# Tuning a minibinder against a flavodoxin-like domain

The target is a flavodoxin-like domain-containing protein from Eubacteriales.

Target sequence: MLSKCFPAGKCTAAGRLGPGGDLFSIQVTDPYPSDWDECLSRANQERGENARPELVQNVENIGQYDTVFLGYPNWWYGVPMPLLTFLEENDLSGKQVYLFCSHGTGGLAQSVDLITEAAPDAVISDNIFDCYEEEASSSREEIISWVEEILSDE

Starting binder, 92 residues: QLPADRRRSLPFSPPELQAEFLRLGRRLIYERAGGRAPVITPPEPPENPNPEENERRREEFREFYEEYVEEHGEDVDDPDEFYEAWQEHRRQ

The predicted pose of the binder on its target:
């Protein structure tokens, strides 16, 4: 039986990403607030302190994959700091990494540089899907085409 | 019709808008890549029960950001300085 205890023991169960799945939602020990002003403030504080928020857990079997998709929103011209914690604690060396990013500021801004610094031995593809947040709901077909093109080349 | 479209970006958007794209992308990618490539995304804040309040705050923040950038003649280069100006604006 594959890692049945993978986050099962700590969740109220429903809705968590599956333990044997290829989906991983990064979880922090101190969850972000739902209030926008509080979240905006905390995100800026973490950026300014160059923080590495503590993760609840890391991916157990990342080593068996050659390709990784990494999604993130633009936070303060960069990435959410837990993404940097993840990249530093989970070895992506030699893997092809495809980014998908929603942004509200200057496109990708510093996000690719930050990711590259945190995972210097990963192969960060320049084939990046990015989307203005206002256009996210109409991007279904573009996302599908992007993924299918990548997989056909793999 | 190309307004200064890159100028509609914000330094921080409401989590609900951010989450919509990430959930959509995660689902669509997993449906195609399942078993071959993991899809990793950052934490999602809990859904705000009052999305109209977040929409109003977004509009206020966007107006402030656009005026700030216009006054300075360039995009934000010091987020702490910008954030302090925003806090001062909110206190008025």

The binder lays helix 1 against target F100, I143 and their neighbours, and pairs strand 1 with the target backbone at F24, I26, F69 and G71. Its N-terminal loop and helices 2 and 3 gather around target W36, L40 and W76.

All structures and binding effects here are computed, not measured in a laboratory. Each step mutates the template, meaning the best design so far. Mutated positions are always the binder's.

## Step 1

What does E20→L + F21→W + G35→F do?

Result: Computed binding goes down. In helix 1, W21 keeps most of phenylalanine's pocket but loses target I143, and L20 finds no steady partner. Loop residue F35 trades a backbone hydrogen bond to target D22 for contact with target F6. Losing that bond may contribute.

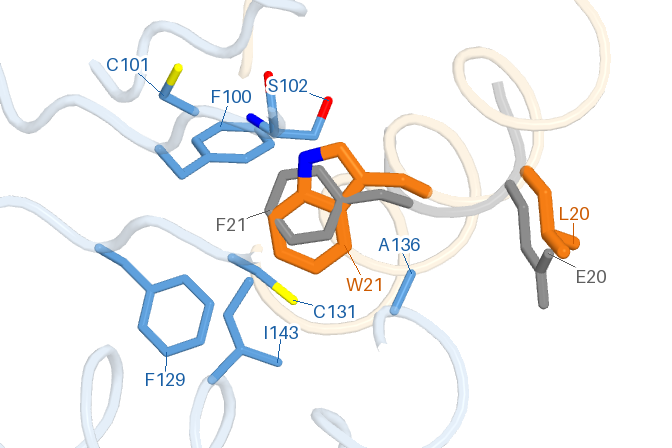
F21→W and E20→L near target F100, F129 and I143, with old side chains gray, new ones orange and target residues blue. These views use one predicted model apiece and draw its polar contacts as dashes; the text goes by what most predictions agree on, which may be fewer bonds.

## Step 2

How does I29→F + G34→L fare?

Result: It ranks far worse. From helix 1, I29 fits among target F69, F100, W146 and V147, whereas F29 retains only F69. Loop position 34 grazes target D22 either way. A rigid ring probably fits this hydrophobic pocket poorly.

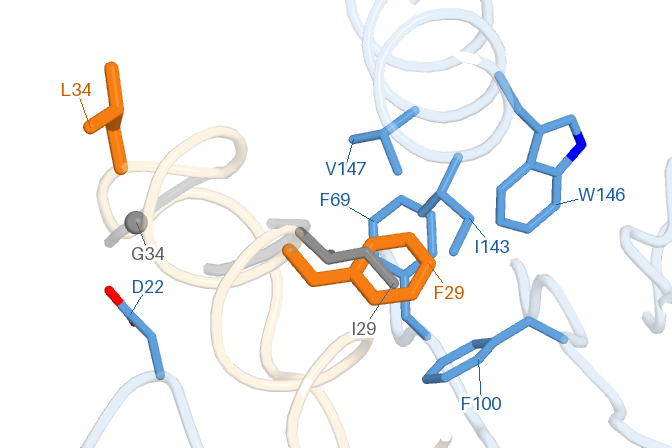
I29→F and G34→L with target D22, F69, F100, W146 and V147.

## Step 3

What follows from L10→K + L17→Y + I29→L?

Result: Predicted affinity decreases. Loop residue K10 gains salt bridges to target E133 and E134, and Y17 still rests against E133. L29, however, loses target W146, suggesting that isoleucine's branching matters, although the mutations are not separated.

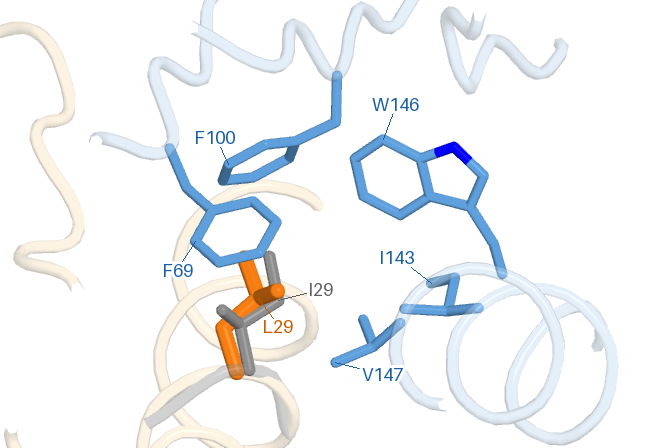
I29→L with target F69, F100, W146 and V147.

## Step 4

What is the effect of S9→D + R32→F?

Result: The pair is expected to hurt. Loop residue D9 gives up serine's packing and its hydrogen bond to target G106, bonding through its backbone to target T105 instead. On helix 1, F32 still touches target I144 and E148 but cannot form arginine's salt bridge to E148, a plausible cost.

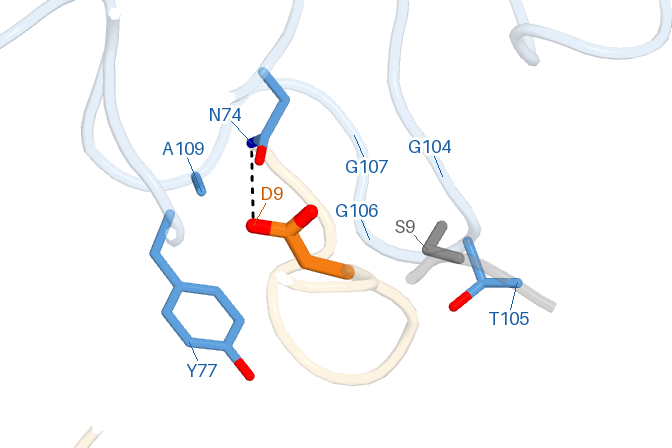
S9→D near target G104, T105 and G106, with the old binder overlaid on the new pose.

## Step 5

How does D5→E + R26→A compare?

Result: It ranks about the same, so the template stays. Loop residue E5 only brushes target Y132. On helix 1, alanine loses most of arginine's contact with target L23, which therefore seems dispensable.

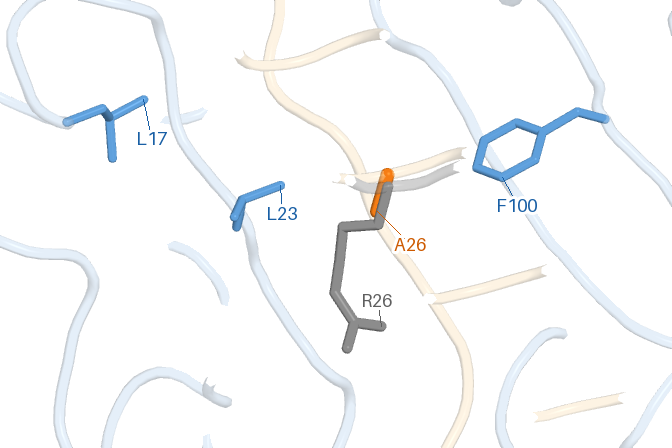
R26→A beside target L23 and F100.

## Step 6

What happens with S9→G + R57→K?

Result: Computed binding holds level, and neither mutation is kept. G9 exchanges serine's contacts for a backbone hydrogen bond to target T105. On helix 2, K57 preserves the salt bridges to target D35 and D37, so either positive side chain appears adequate.

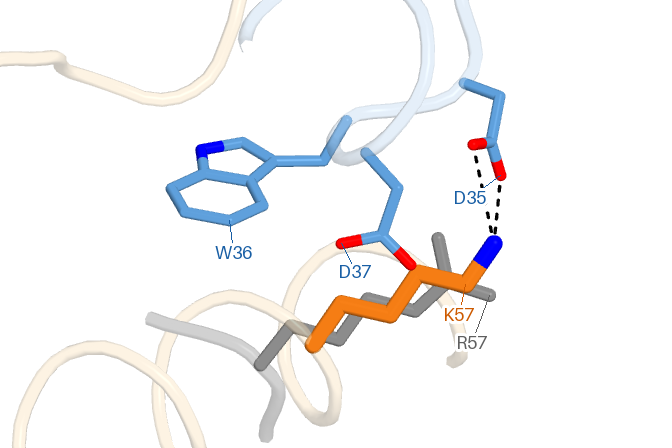
R57→K with target D35, W36 and D37.

## Step 7

Where does F21→W + P38→Y lead?

Result: Predicted affinity is essentially unchanged, and the template stands. W21 keeps the whole pocket and adds a hydrogen bond to target S139. Just before strand 1, Y38 reaches target F24, V59 and I62. Lost contacts with target I143 and L151, from binder L24 and A33, may offset these gains.

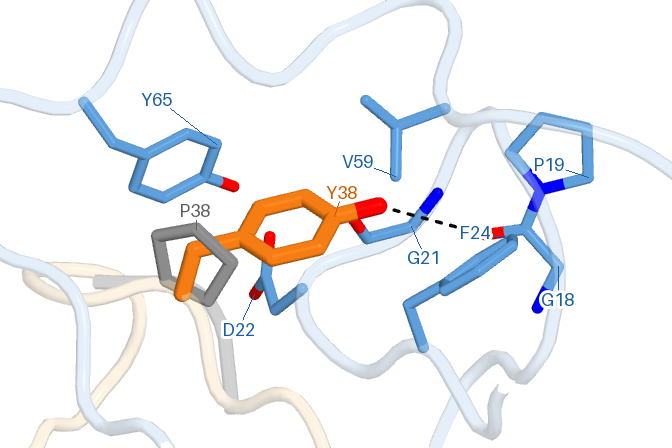
P38→Y among target D22, F24, V59 and Y65.

## Step 8

What does P43→Y + V76→M bring?

Result: This design ranks worse. After strand 1, Y43 replaces proline's packing on target I26 with a backbone hydrogen bond and reaches target Q27, Y32 and W75. Loop residue M76 touches target Y77, as valine does. The contacts do not explain the decline; proline's rigidity may matter.

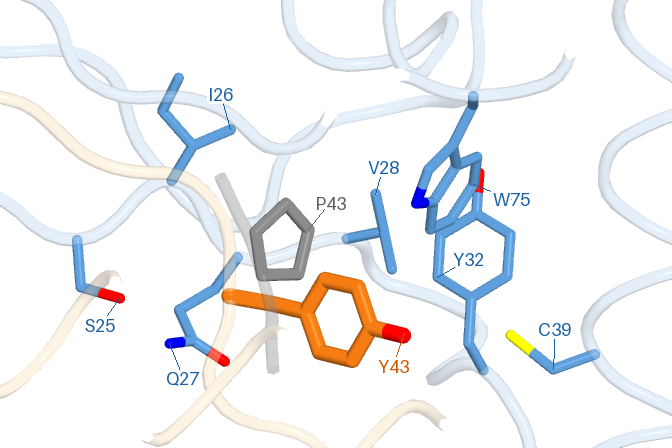
P43→Y near target I26, Q27, Y32 and W75.

## Step 9

Does S13→G + Y83→Q change the prediction?

Result: Computed binding stays about level, leaving the template in place. Loop residue G13 loses the hydrogen bond to target E133. On helix 3, Q83 loses target W76 but keeps its bond to target S41 and adds one to N44. This partly polar patch seems to accept either side chain.

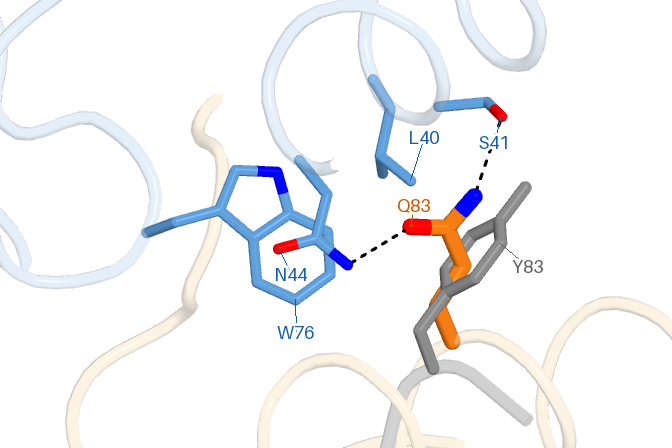
Y83→Q with target L40, S41, N44 and W76.

## Step 10

How does P15→L + Y30→R + R57→K fare?

Result: Predicted affinity increases, and this becomes the template. Early in helix 1, L15 packs on target C39 where proline meets W36. R30 keeps target L23 and shifts from D22 to G20 and G21. K57 retains the salt bridge to target D35 but not D37. Since R57→K also appears in neutral step 6, the other mutations are likelier contributors, perhaps through leucine's hydrophobic reach.

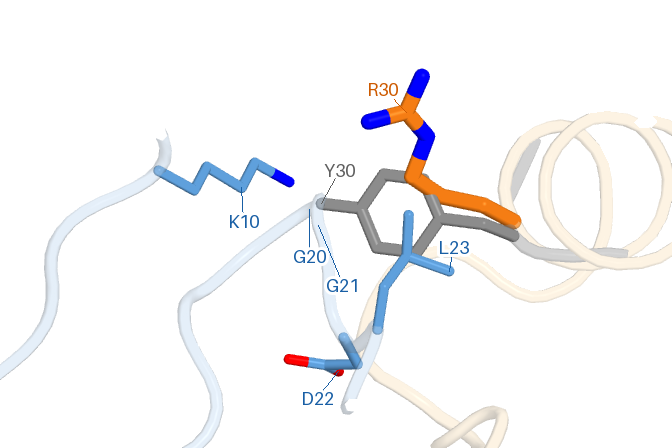
Y30→R beside target G20, G21, D22 and L23.

## Step 11

What follows from Q18→E + P79→L?

Result: The design ranks about level and is not adopted. On helix 1, E18 preserves glutamine's packing on target P73 and hydrogen bond to target W75. On helix 3, L79 adds target Y77 to its contacts with R47 and W76, while binder D75 loses its hydrogen bond to Y77, possibly an even trade.

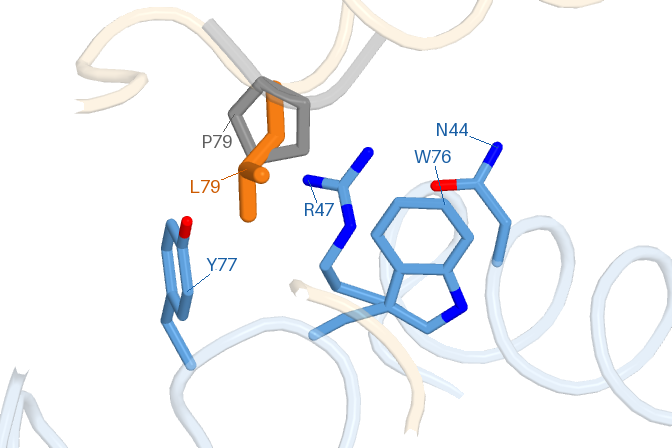
P79→L with target R47, W76 and Y77.

## Step 12

What is the effect of R36→M + I40→K?

Result: Computed binding goes down sharply. Loop position 36 has little contact to lose, but I40 in strand 1 packs against target F24, I26, L70 and F86 and pairs with the backbone of target F69 and G71. K40 loses all of this, and the binder shifts. A charge probably cannot settle into that hydrophobic site.

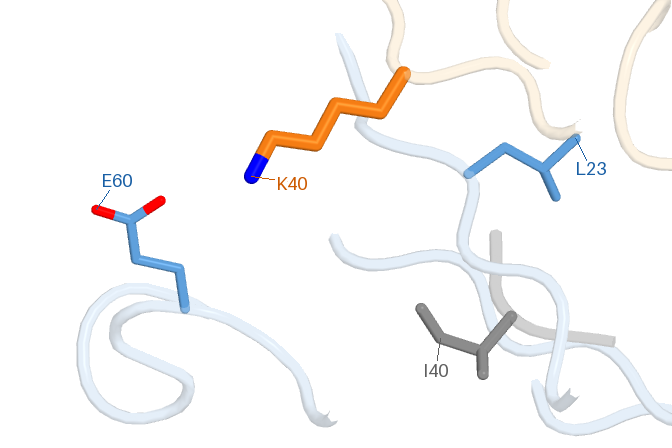
I40→K with target L23 and E60, the old binder overlaid on the new pose.

## Step 13

How does R6→D + L10→I + D80→N compare?

Result: These mutations are expected to hurt. In the N-terminal loop, D6 gains hydrogen bonds to target G106 and Y132 but loses the salt bridge to target E135, while I10 settles on target T105. On helix 3, N80 replaces the salt bridge to target R47 with hydrogen bonds to R47 and N44. Giving up charge pairs may outweigh the additions.

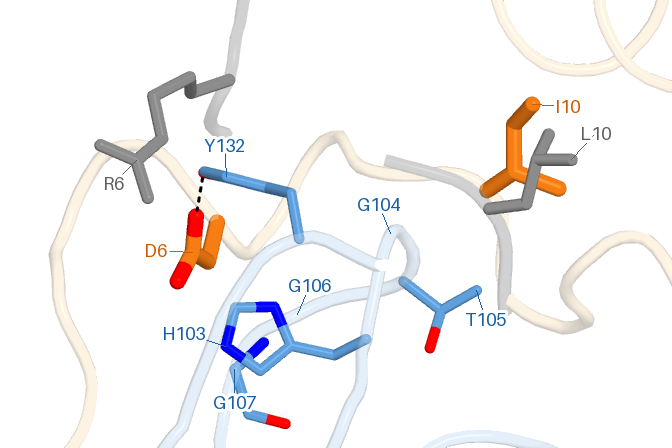
R6→D and L10→I near target T105, G106 and Y132, with the old binder overlaid on the new pose.

## Step 14

What happens with F12→L + P14→D?

Result: It ranks better and becomes the template. In the loop before helix 1, L12 keeps target W36, C39, L40 and W75 while releasing A43 and W76. D14 makes a backbone hydrogen bond to target E133, which proline only grazes. Proline has no backbone NH to donate, so replacing it may help, though neither mutation is isolated.

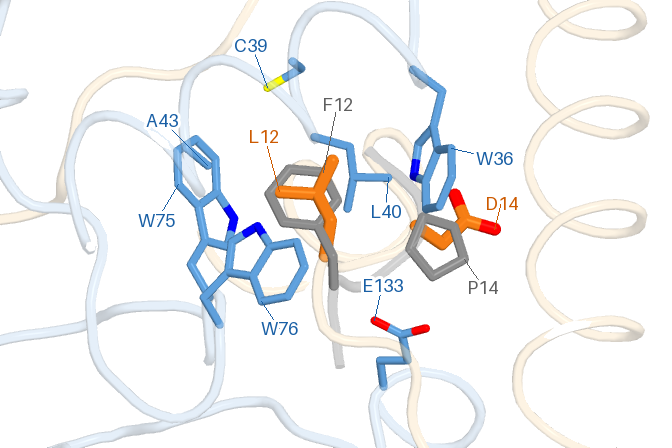
F12→L and P14→D with target W36, C39, L40, W75 and E133.

## Step 15

What does S9→G + P79→L do?

Result: Computed binding goes up, and both mutations carry forward. G9 trades packing on target G104 for a backbone hydrogen bond to target Y77. L79 keeps target R47 and Y77 but drops W76. Binder R7 now meets Y77, and binder P11 and W86 meet target L40. Each mutation appears earlier in a neutral step, so the gain may depend on their combination or the updated template, perhaps with glycine letting the loop resettle.

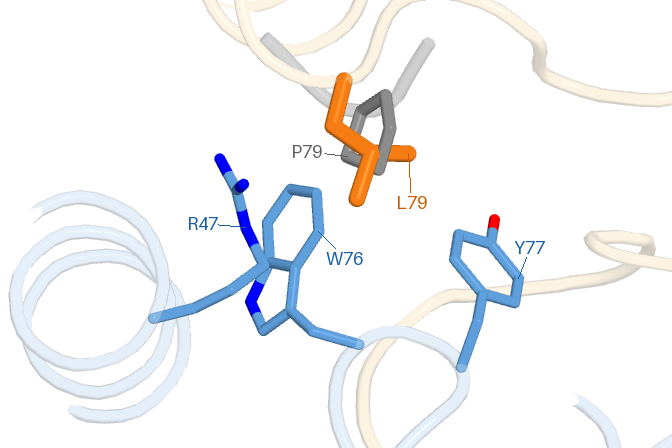
P79→L beside target R47, W76 and Y77.

## Step 16

Where does L12→V + A33→S + P43→A lead?

Result: Predicted affinity decreases. The shorter V12 loses target C39 and W75, though it gains W76. S33 still touches target L151. A43 bonds to the backbone of target I26 and touches Q27, but gives up proline's packing on target I26, V28, Y32 and P82. Poorer filling at either loop site could be responsible.

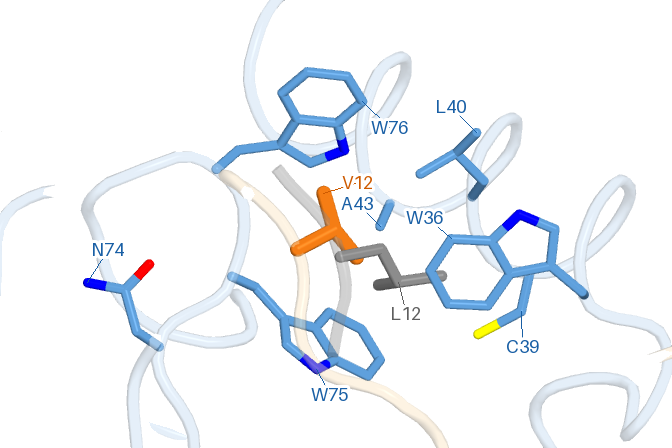
L12→V among target W36, C39, L40, W75 and W76.

## The best design

The template from step 15 is the overall best, ranking far better than the start, with a confidently predicted interface. It carries S9→G + F12→L + P14→D + P15→L + Y30→R + R57→K + P79→L.

Final sequence: QLPADRRRGLPLSDLELQAEFLRLGRRLIRERAGGRAPVITPPEPPENPNPEENERKREEFREFYEEYVEEHGEDVDDLDEFYEAWQEHRRQ

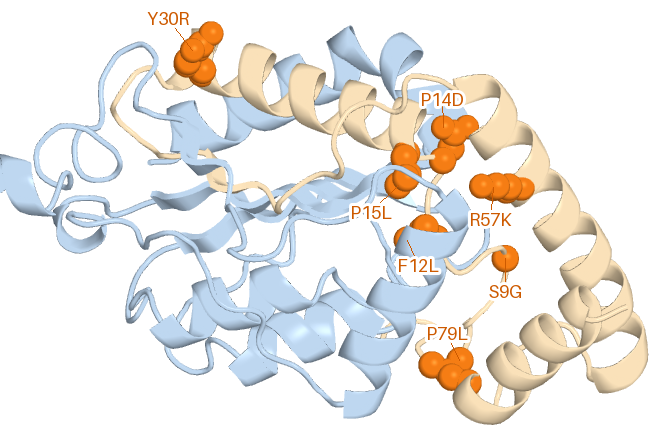
The final complex, with the target pale blue, the binder pale orange and changed side chains as orange spheres.

## What this target wants

The predictions favor a hydrophobic core on helix 1 and strand 1. Binder I40 fills the site lined by target F24, I26, L70 and F86, while the strand's backbone pairs with the target. Binder I29 suits target F69, F100 and V147, and an aromatic at 21 covers target F100 and F129, with no evident advantage for tryptophan. Proline appears preferable at binder position 43.

Around target W36, C39 and L40, the favored design has leucines at 12 and 15. Near target Y77 it combines a flexible G9 with L79, and D14 offers its backbone to target E133.

At the edges, the predictions favor complementary charges: binder R32 with target E148, a positive residue at 57 with target D35, and binder D80 with target R47.

Since mutations come in groups, individual blame remains an inference. Still, the predictions argue against a charge at binder position 40, a ring or leucine at 29, valine at 12, and trading salt bridges for neutral contacts. Extra contacts alone do not ensure better predicted binding.